User: The target is a cyclophilin TM1367-like domain-containing protein from Rhodocyclales.

Target sequence: MDTRSTAMRIRIAWDHGEVFARLDDTPGARAMLAALPLQSTAASRGEEVVLSVPLRVRAGGKTRDDLEPGTVCYWPAGASIALPFGSSAVHHDSGCQVLGRLEDDPRLLRQVRSGHLLTVTLA

Starting minibinder: QIELLNFLKELLEELEEYKKNPKGKEKDGVIIIDIKVKDDDDDENVIFIVPKKDSEKFLKKLEKKIKELEKSQ

In silico complex, binder last:
């Protein structure tokens, strides 16, 4: 079985579900992995889940504001991870740094409500 | 991934150096750590802003992650 590096795989879990993501080997992704494990309260708005991270990280690299559902990104201005799961999710003034992609169907994130506690761990 | 492991070790070294000699790196209860990352692009710095009160816990988490990655090597 040929596998990609599993050191860059994360689990994002809430009380009734979980999704997994594979992160690219970028400076921003390495920085986020350094911050794990973490817990954060979700904000669910439109077709996007946002969670604050307790560290502020500024990594080099390009930002994007045209994110596909299933993208895992870091929003430096908000010190947050953004998880778009539908087509109406993109409203970032300063854009996001792409960290990677969900391995699971992004529509599972509909289960996450504002106020839910999310746990993010190395998988 | 050897690149992740090297990144975490550098971060740990910077935190340990800060604890020994905190001059100029601490402001308003946070520690600012600047890690240079070699890449093909010209944006090669990662800056961590760590609350001082959490720095020991963060350091222990880093040590644990490094040990686990070294074992899976």
């Amino acid at each position: 079985m040929d596998t990609r590096s599993t050191a860059m795989r994360i689990r994002i879990a809430w009380d009734h579900g979980e999704v997994f993501a594979r992160l690219d080997d970028t400076p921003g992704a390495r920085a986020m992995l350094a911050a794990l494990p973490l817990q954060s309260t979700a904000a669910s708005r439109g077709e996007e889940v946002v969670l604050s991270v307790p560290l502020r990280v500024r990594a080099g690299g390009k930002t994007r504001d045209d994110l596909e559902p299933g993208t895992v990104c870091y929003w430096p201005a908000g010190a947050s991870i953004a998880l778009p799961f539908g087509s109406s999710a993109v409203h970032h003034d300063s854009g996001c740094q792409v960290l990677g992609r969900l391995e699971d169907d992004p529509r599972l994130l509909r289960q996450v409500r504002s106020g839910h506690l999310l746990t993010v761990t190395l998988a | 991934q050897i690149e992740l492991l090297n990144f975490l070790k550098e971060l740990l070294e910077e935190l340990e150096e800060y604890k020994k000699n905190p001059k100029g790196k601490e402001k308003d209860g946070v520690i600012i750590i600047d890690i240079k990352v070699k890449d093909d692009d010209d944006d090669e710095n990662v800056i961590f802003i760590v609350p001082k009160k959490d720095s020991e816990k963060f350091l222990k988490k880093l040590e644990k992650k490094i040990k686990e990655l070294e074992k899976s090597q």

Advisor: All structures and outcomes here come from computation, not measurement.

User: Is the binder variant L8Q/K61P predicted to improve on its parent, the starting design?

Advisor: No, it is a predicted step backward. In the parent, L8 in helix 1 rests against target A34, while K61 in helix 2 hydrogen-bonds to the target backbone at A35 and P37. The variant has no reliable placement. Glutamine makes a greasy contact polar, and proline may disrupt the helix.

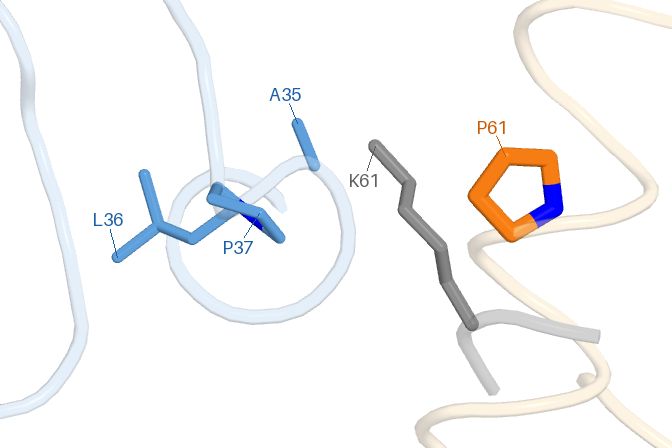
K61P beside target A35, L36 and P37, with the old side chain gray, the new one orange and target residues blue. The close-ups each come from a single predicted structure, whose polar contacts are dashed; the text counts only contacts that most of the models share.

User: Does Q1S/I47T improve modelled binding?

Advisor: Yes, modelled binding improves, and this becomes the parent. At the binder's tip, S1 still grazes target A7 but leaves D25. In strand 2, T47 keeps isoleucine's backbone hydrogen bond to target R58. Threonine suits strands, but these contacts don't explain the gain.

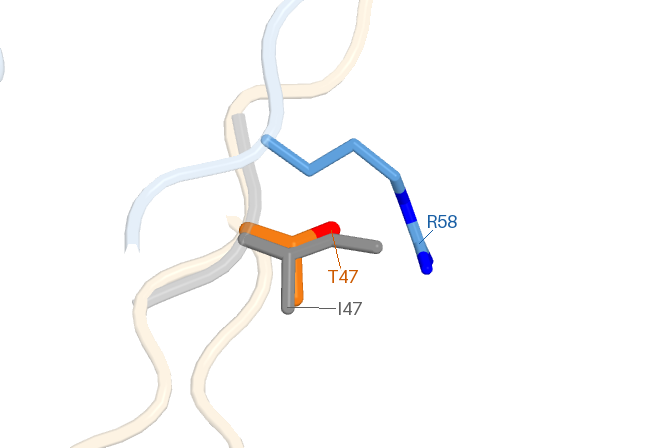
I47T beside target R58.

User: Does F7Y/L8F/G24P outperform the parent?

Advisor: No, they are predicted to perform alike, so the parent stays. In helix 1, F8 adds target L33 to its A34 contact, while Y7 keeps target R30 but loses A31. Binder F48 also loses target L55, so gains and losses may cancel. Loop position 24 makes no lasting contact either way.

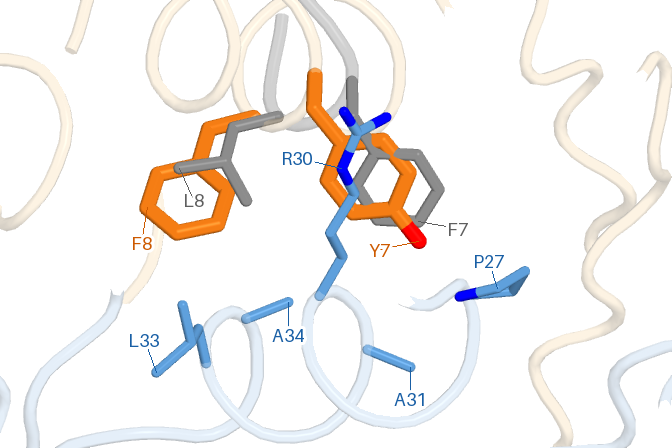
F7Y and L8F near target R30, A31, L33 and A34.

User: Might L11E/K61T bind more poorly?

Advisor: Yes, far poorer binding is expected, with no dependable pose. L11E puts a charge on helix 1 where leucine skims the nonpolar target A34. Threonine is probably too short for K61's hydrogen bonds to the target backbone.

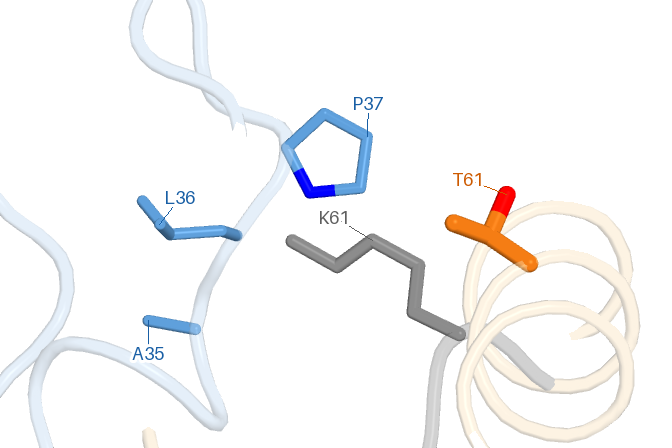
K61T beside target A35, L36 and P37.

User: Is E3G/L8F a poorer binder than the parent?

Advisor: No, it is a better binder in the model, and both edits carry forward. G3 gives up a salt bridge to target R30 but removes a negative charge near target D25. F8 again spans target L33 and A34, and binder K65 gains target L36. Less repulsion and broader hydrophobic cover could both contribute.

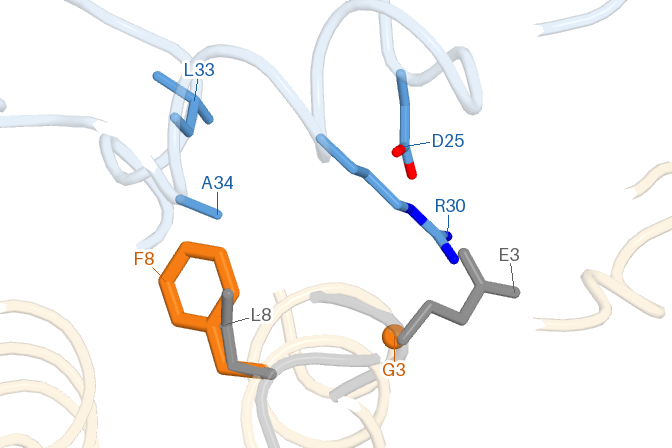
L8F and E3G near target D25, R30, L33 and A34.

User: Is F58W/K65M likely to gain or lose affinity?

Advisor: It is likely to lose affinity. In helix 2, the bulkier W58 keeps target A34 but trades L55 for A35. K65 hydrogen-bonds to the target backbone at A34 and L36, which methionine's side chain cannot do, and M65 only brushes target L33 and L122. The binder shifts, and target R58 pairs with binder N45 instead of T47.

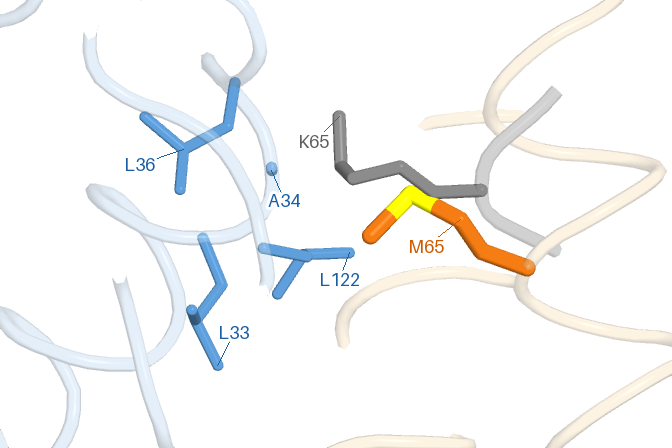
K65M near target L33, A34, L36 and L122.

User: Is F48E/F58L predicted to be an improvement?

Advisor: No, the predicted setback is large. F48 in strand 2 covers target A31, A34 and V57, whereas glutamate reaches only L55. L58 keeps just faint contact with target A34, A35 and L55. A charge and a smaller side chain probably cover this nonpolar patch poorly.

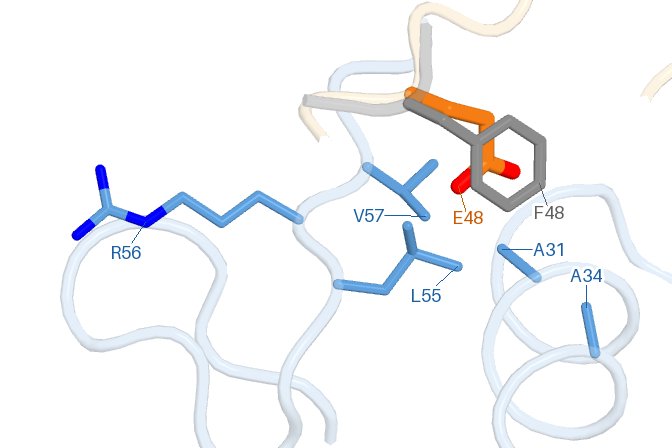
F48E near target A31, A34, L55 and V57.

User: Does F8W/K65F bind better than the parent?

Advisor: No, computed binding declines sharply, and no trustworthy pose emerges. Tryptophan may be too large for F8's place against target L33 and A34, and phenylalanine cannot supply K65's hydrogen bonds.

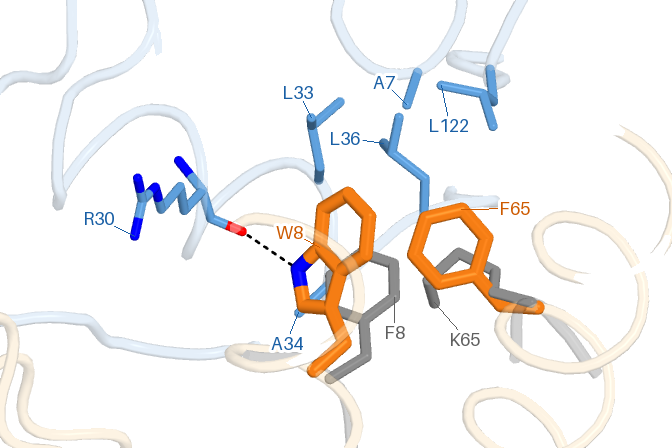
K65F and F8W near target L33, A34, L36 and L122.

User: Does L4Q/L69E outperform the parent?

Advisor: No, it underperforms badly in the prediction. L4 in helix 1 nestles among target A7, M8, R30 and L33. Glutamine hydrogen-bonds to the R30 backbone but loses A7 and M8, while E69 in helix 2 drops leucine's light touch on target A7. The new bond apparently cannot repay the lost hydrophobic contact.

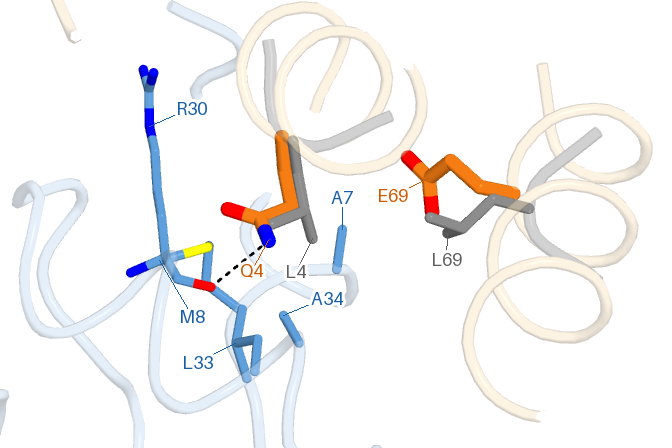
L4Q and L69E near target A7, M8, R30 and L33.

User: Might D39P/S72T bind more poorly?

Advisor: No, binding should be similar, and the parent is unchanged. Position 39 in strand 1 has no stable target contact before or after. Near the binder's end, T72 loses a backbone hydrogen bond to target R4, while binder G3 gains one to target R30, perhaps an even exchange.

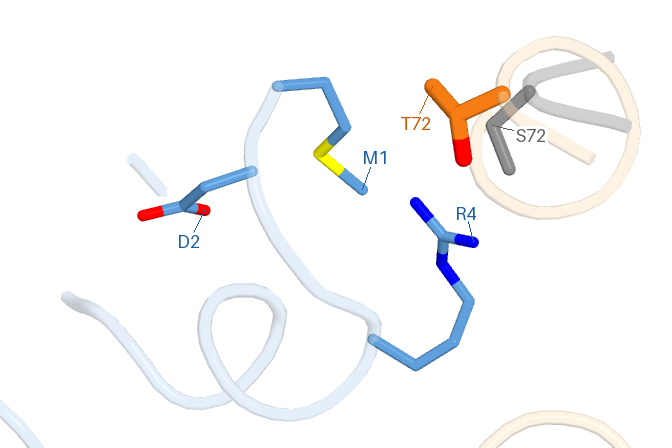
S72T near target M1, D2 and R4.

User: Is K19L/E44V/K65L a poorer binder?

Advisor: Yes, it is predicted to be poorer. Position 19 stays off the interface. In strand 2, V44 settles against target P27 and G60, where glutamate only grazes P27. But L65 retains only its packing on target A34, and losing lysine's hydrogen bonds plausibly outweighs the added contact.

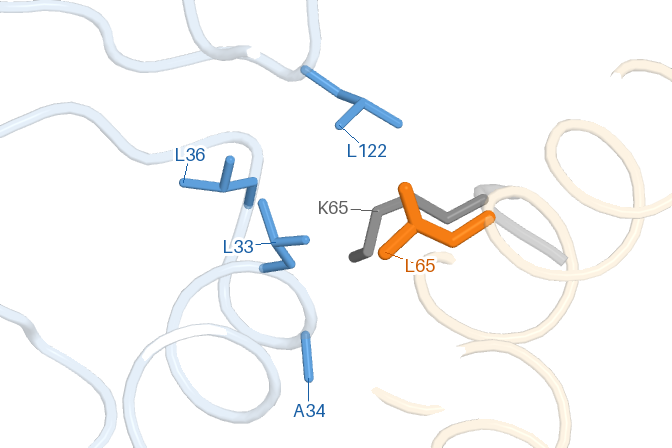
K65L near target L33, A34, L36 and L122.

User: Is L4M/F7Y/F58K likely to gain or lose affinity?

Advisor: It is likely to lose a great deal, and its placement is uncertain. L4 and F7 both lean on target R30, and F58 covers target A34 and L55. F7Y appears in an earlier neutral variant, so suspicion falls more on the flexible methionine or on lysine's charge against nonpolar surface.

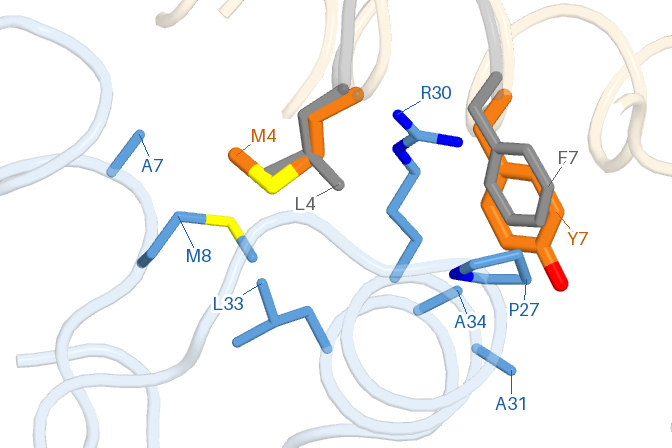
L4M and F7Y near target M8, R30, A31 and L33.

User: Is G3L/I49T/S72Q predicted to improve on the parent?

Advisor: No, it is a predicted step back. L3 contacts target R30 more fully than glycine, but Q72 loses the bond to target R4. In strand 2, the smaller T49 keeps backbone pairing with target R56 yet loses isoleucine's packing against it, which may account for part of the decline.

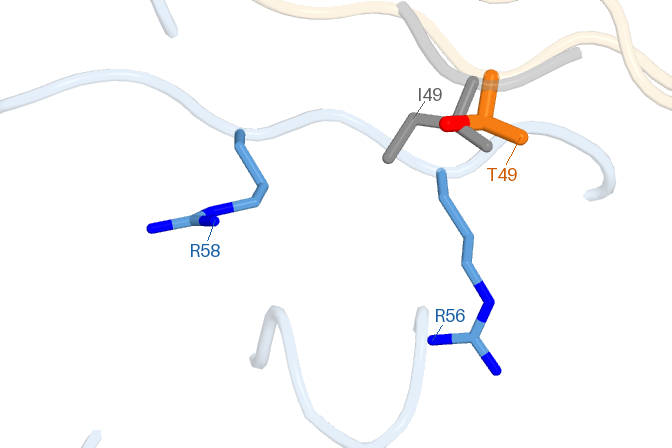
I49T beside target R56 and R58.

User: Does E44V/N45T/K61H improve binding?

Advisor: Yes, predicted binding improves, making this the parent. V44 again lies against target P27, and T45, like asparagine, only skims target R58 and A59. H61 keeps contact with target P37 without lysine's hydrogen bonds, so those seem dispensable here. Valine's nonpolar contact and two strand-favoring residues may help, though no edit is isolated.

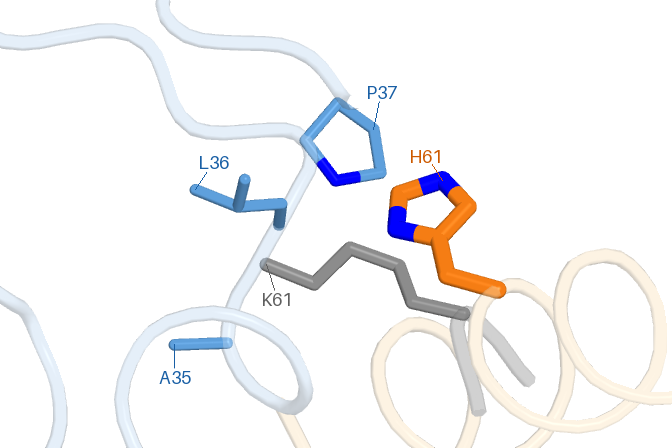
K61H beside target A35, L36 and P37.

User: Does L4M/F48Y outperform the parent?

Advisor: No, it is predicted to underperform by a wide margin. M4 swaps target A7 for M8. Y48 hydrogen-bonds to the target A31 backbone and trades A34 for L55. Strand 2 slips: binder T45 replaces T47 opposite target R58, and binder I49 loses its pairing with target R56. Tyrosine's extra length may fit poorly, but methionine could also be responsible.

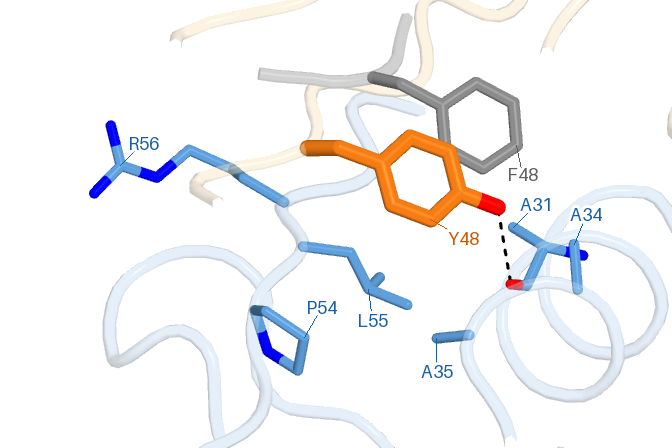
F48Y near target A31, A34 and L55.

User: Might V37Y/F48H bind more poorly?

Advisor: No, it should bind better, and both edits are kept. In strand 1, Y37 exchanges valine's contact with target P27 for a hydrogen bond to R30, and binder D39 gains a salt bridge to that arginine. H48 hydrogen-bonds to the target A31 backbone and gives up A34, which binder F7 picks up. Tyrosine at 48 makes that bond too, so histidine's compactness or the new R30 contacts may make the difference.

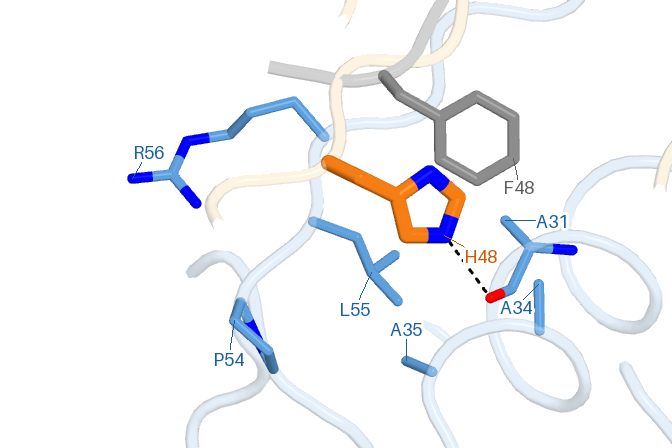
F48H near target A31, A34 and A35.

User: Is S1I/F58L a poorer binder?

Advisor: Yes, far poorer in the model. S1 now hydrogen-bonds to target D25, and isoleucine trades that for contact with target M8. L58 loses phenylalanine's hold on target A35 and hardly reaches A34. Both leucine variants at 58 fare badly, suggesting the ring matters.

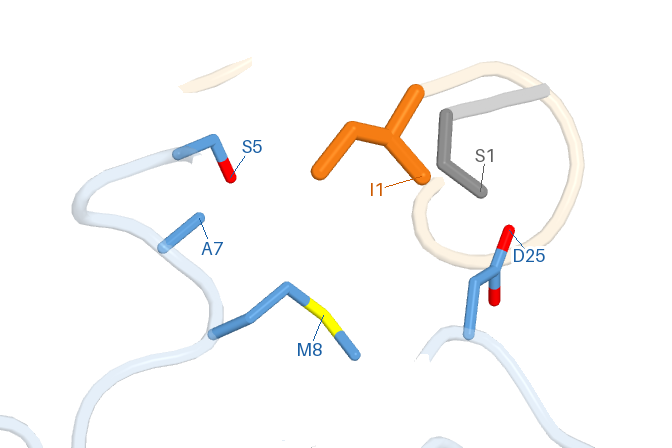
S1I near target M8 and D25.

User: Is F7L/D39P likely to gain or lose affinity?

Advisor: It is likely to lose heavily. F7 spans target R30, A31 and A34, while leucine keeps only R30. Proline removes D39's salt bridge to target R30, and binder H48 loses its hydrogen bond. D39P appears harmless earlier, but that parent has no salt bridge there to lose.

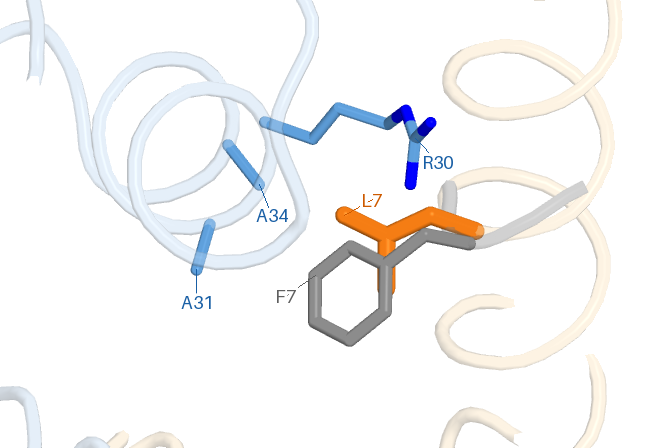
F7L beside target R30, A31 and A34.

User: Which design is best overall, and what does this target want?

Advisor: The best combines Q1S/I47T, E3G/L8F, E44V/N45T/K61H and V37Y/F48H. It has a confidently modelled interface and is predicted to bind far better than the start.

Final sequence: SIGLLNFFKELLEELEEYKKNPKGKEKDGVIIIDIKYKDDDDDVTVTHIVPKKDSEKFLKHLEKKIKELEKSQ

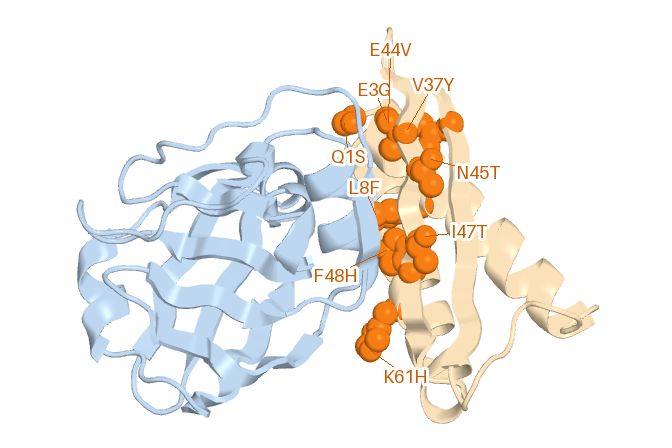
The final complex, with the target pale blue, the binder pale orange and side chains changed from the start as orange spheres.

The predictions favor hydrophobic cover over the target's R30 to A35 stretch, supplied by binder L4, F7, F8 and F58. They also favor an intact strand 2, where binder T45, T47 and I49 pair with the target backbone at R58, R56 and P54. Nonpolar contact with target P27 and P37 comes from binder V44 and H61.

Favored polar contacts are binder S1 with target D25, binder Y37 and D39 with target R30, and a compact ring at binder 48 bonding to the target A31 backbone. Binder 65 appears to need lysine, whose amine can reach the target backbone at L33, A34 and L36.

Since every variant combines edits, the cautions are inferences: avoid charges against the nonpolar patch, leucine at binder 7 or 58, tryptophan at 8 or 58, glutamine or methionine at 4, proline or threonine at 61, and hydrophobic replacements for K65.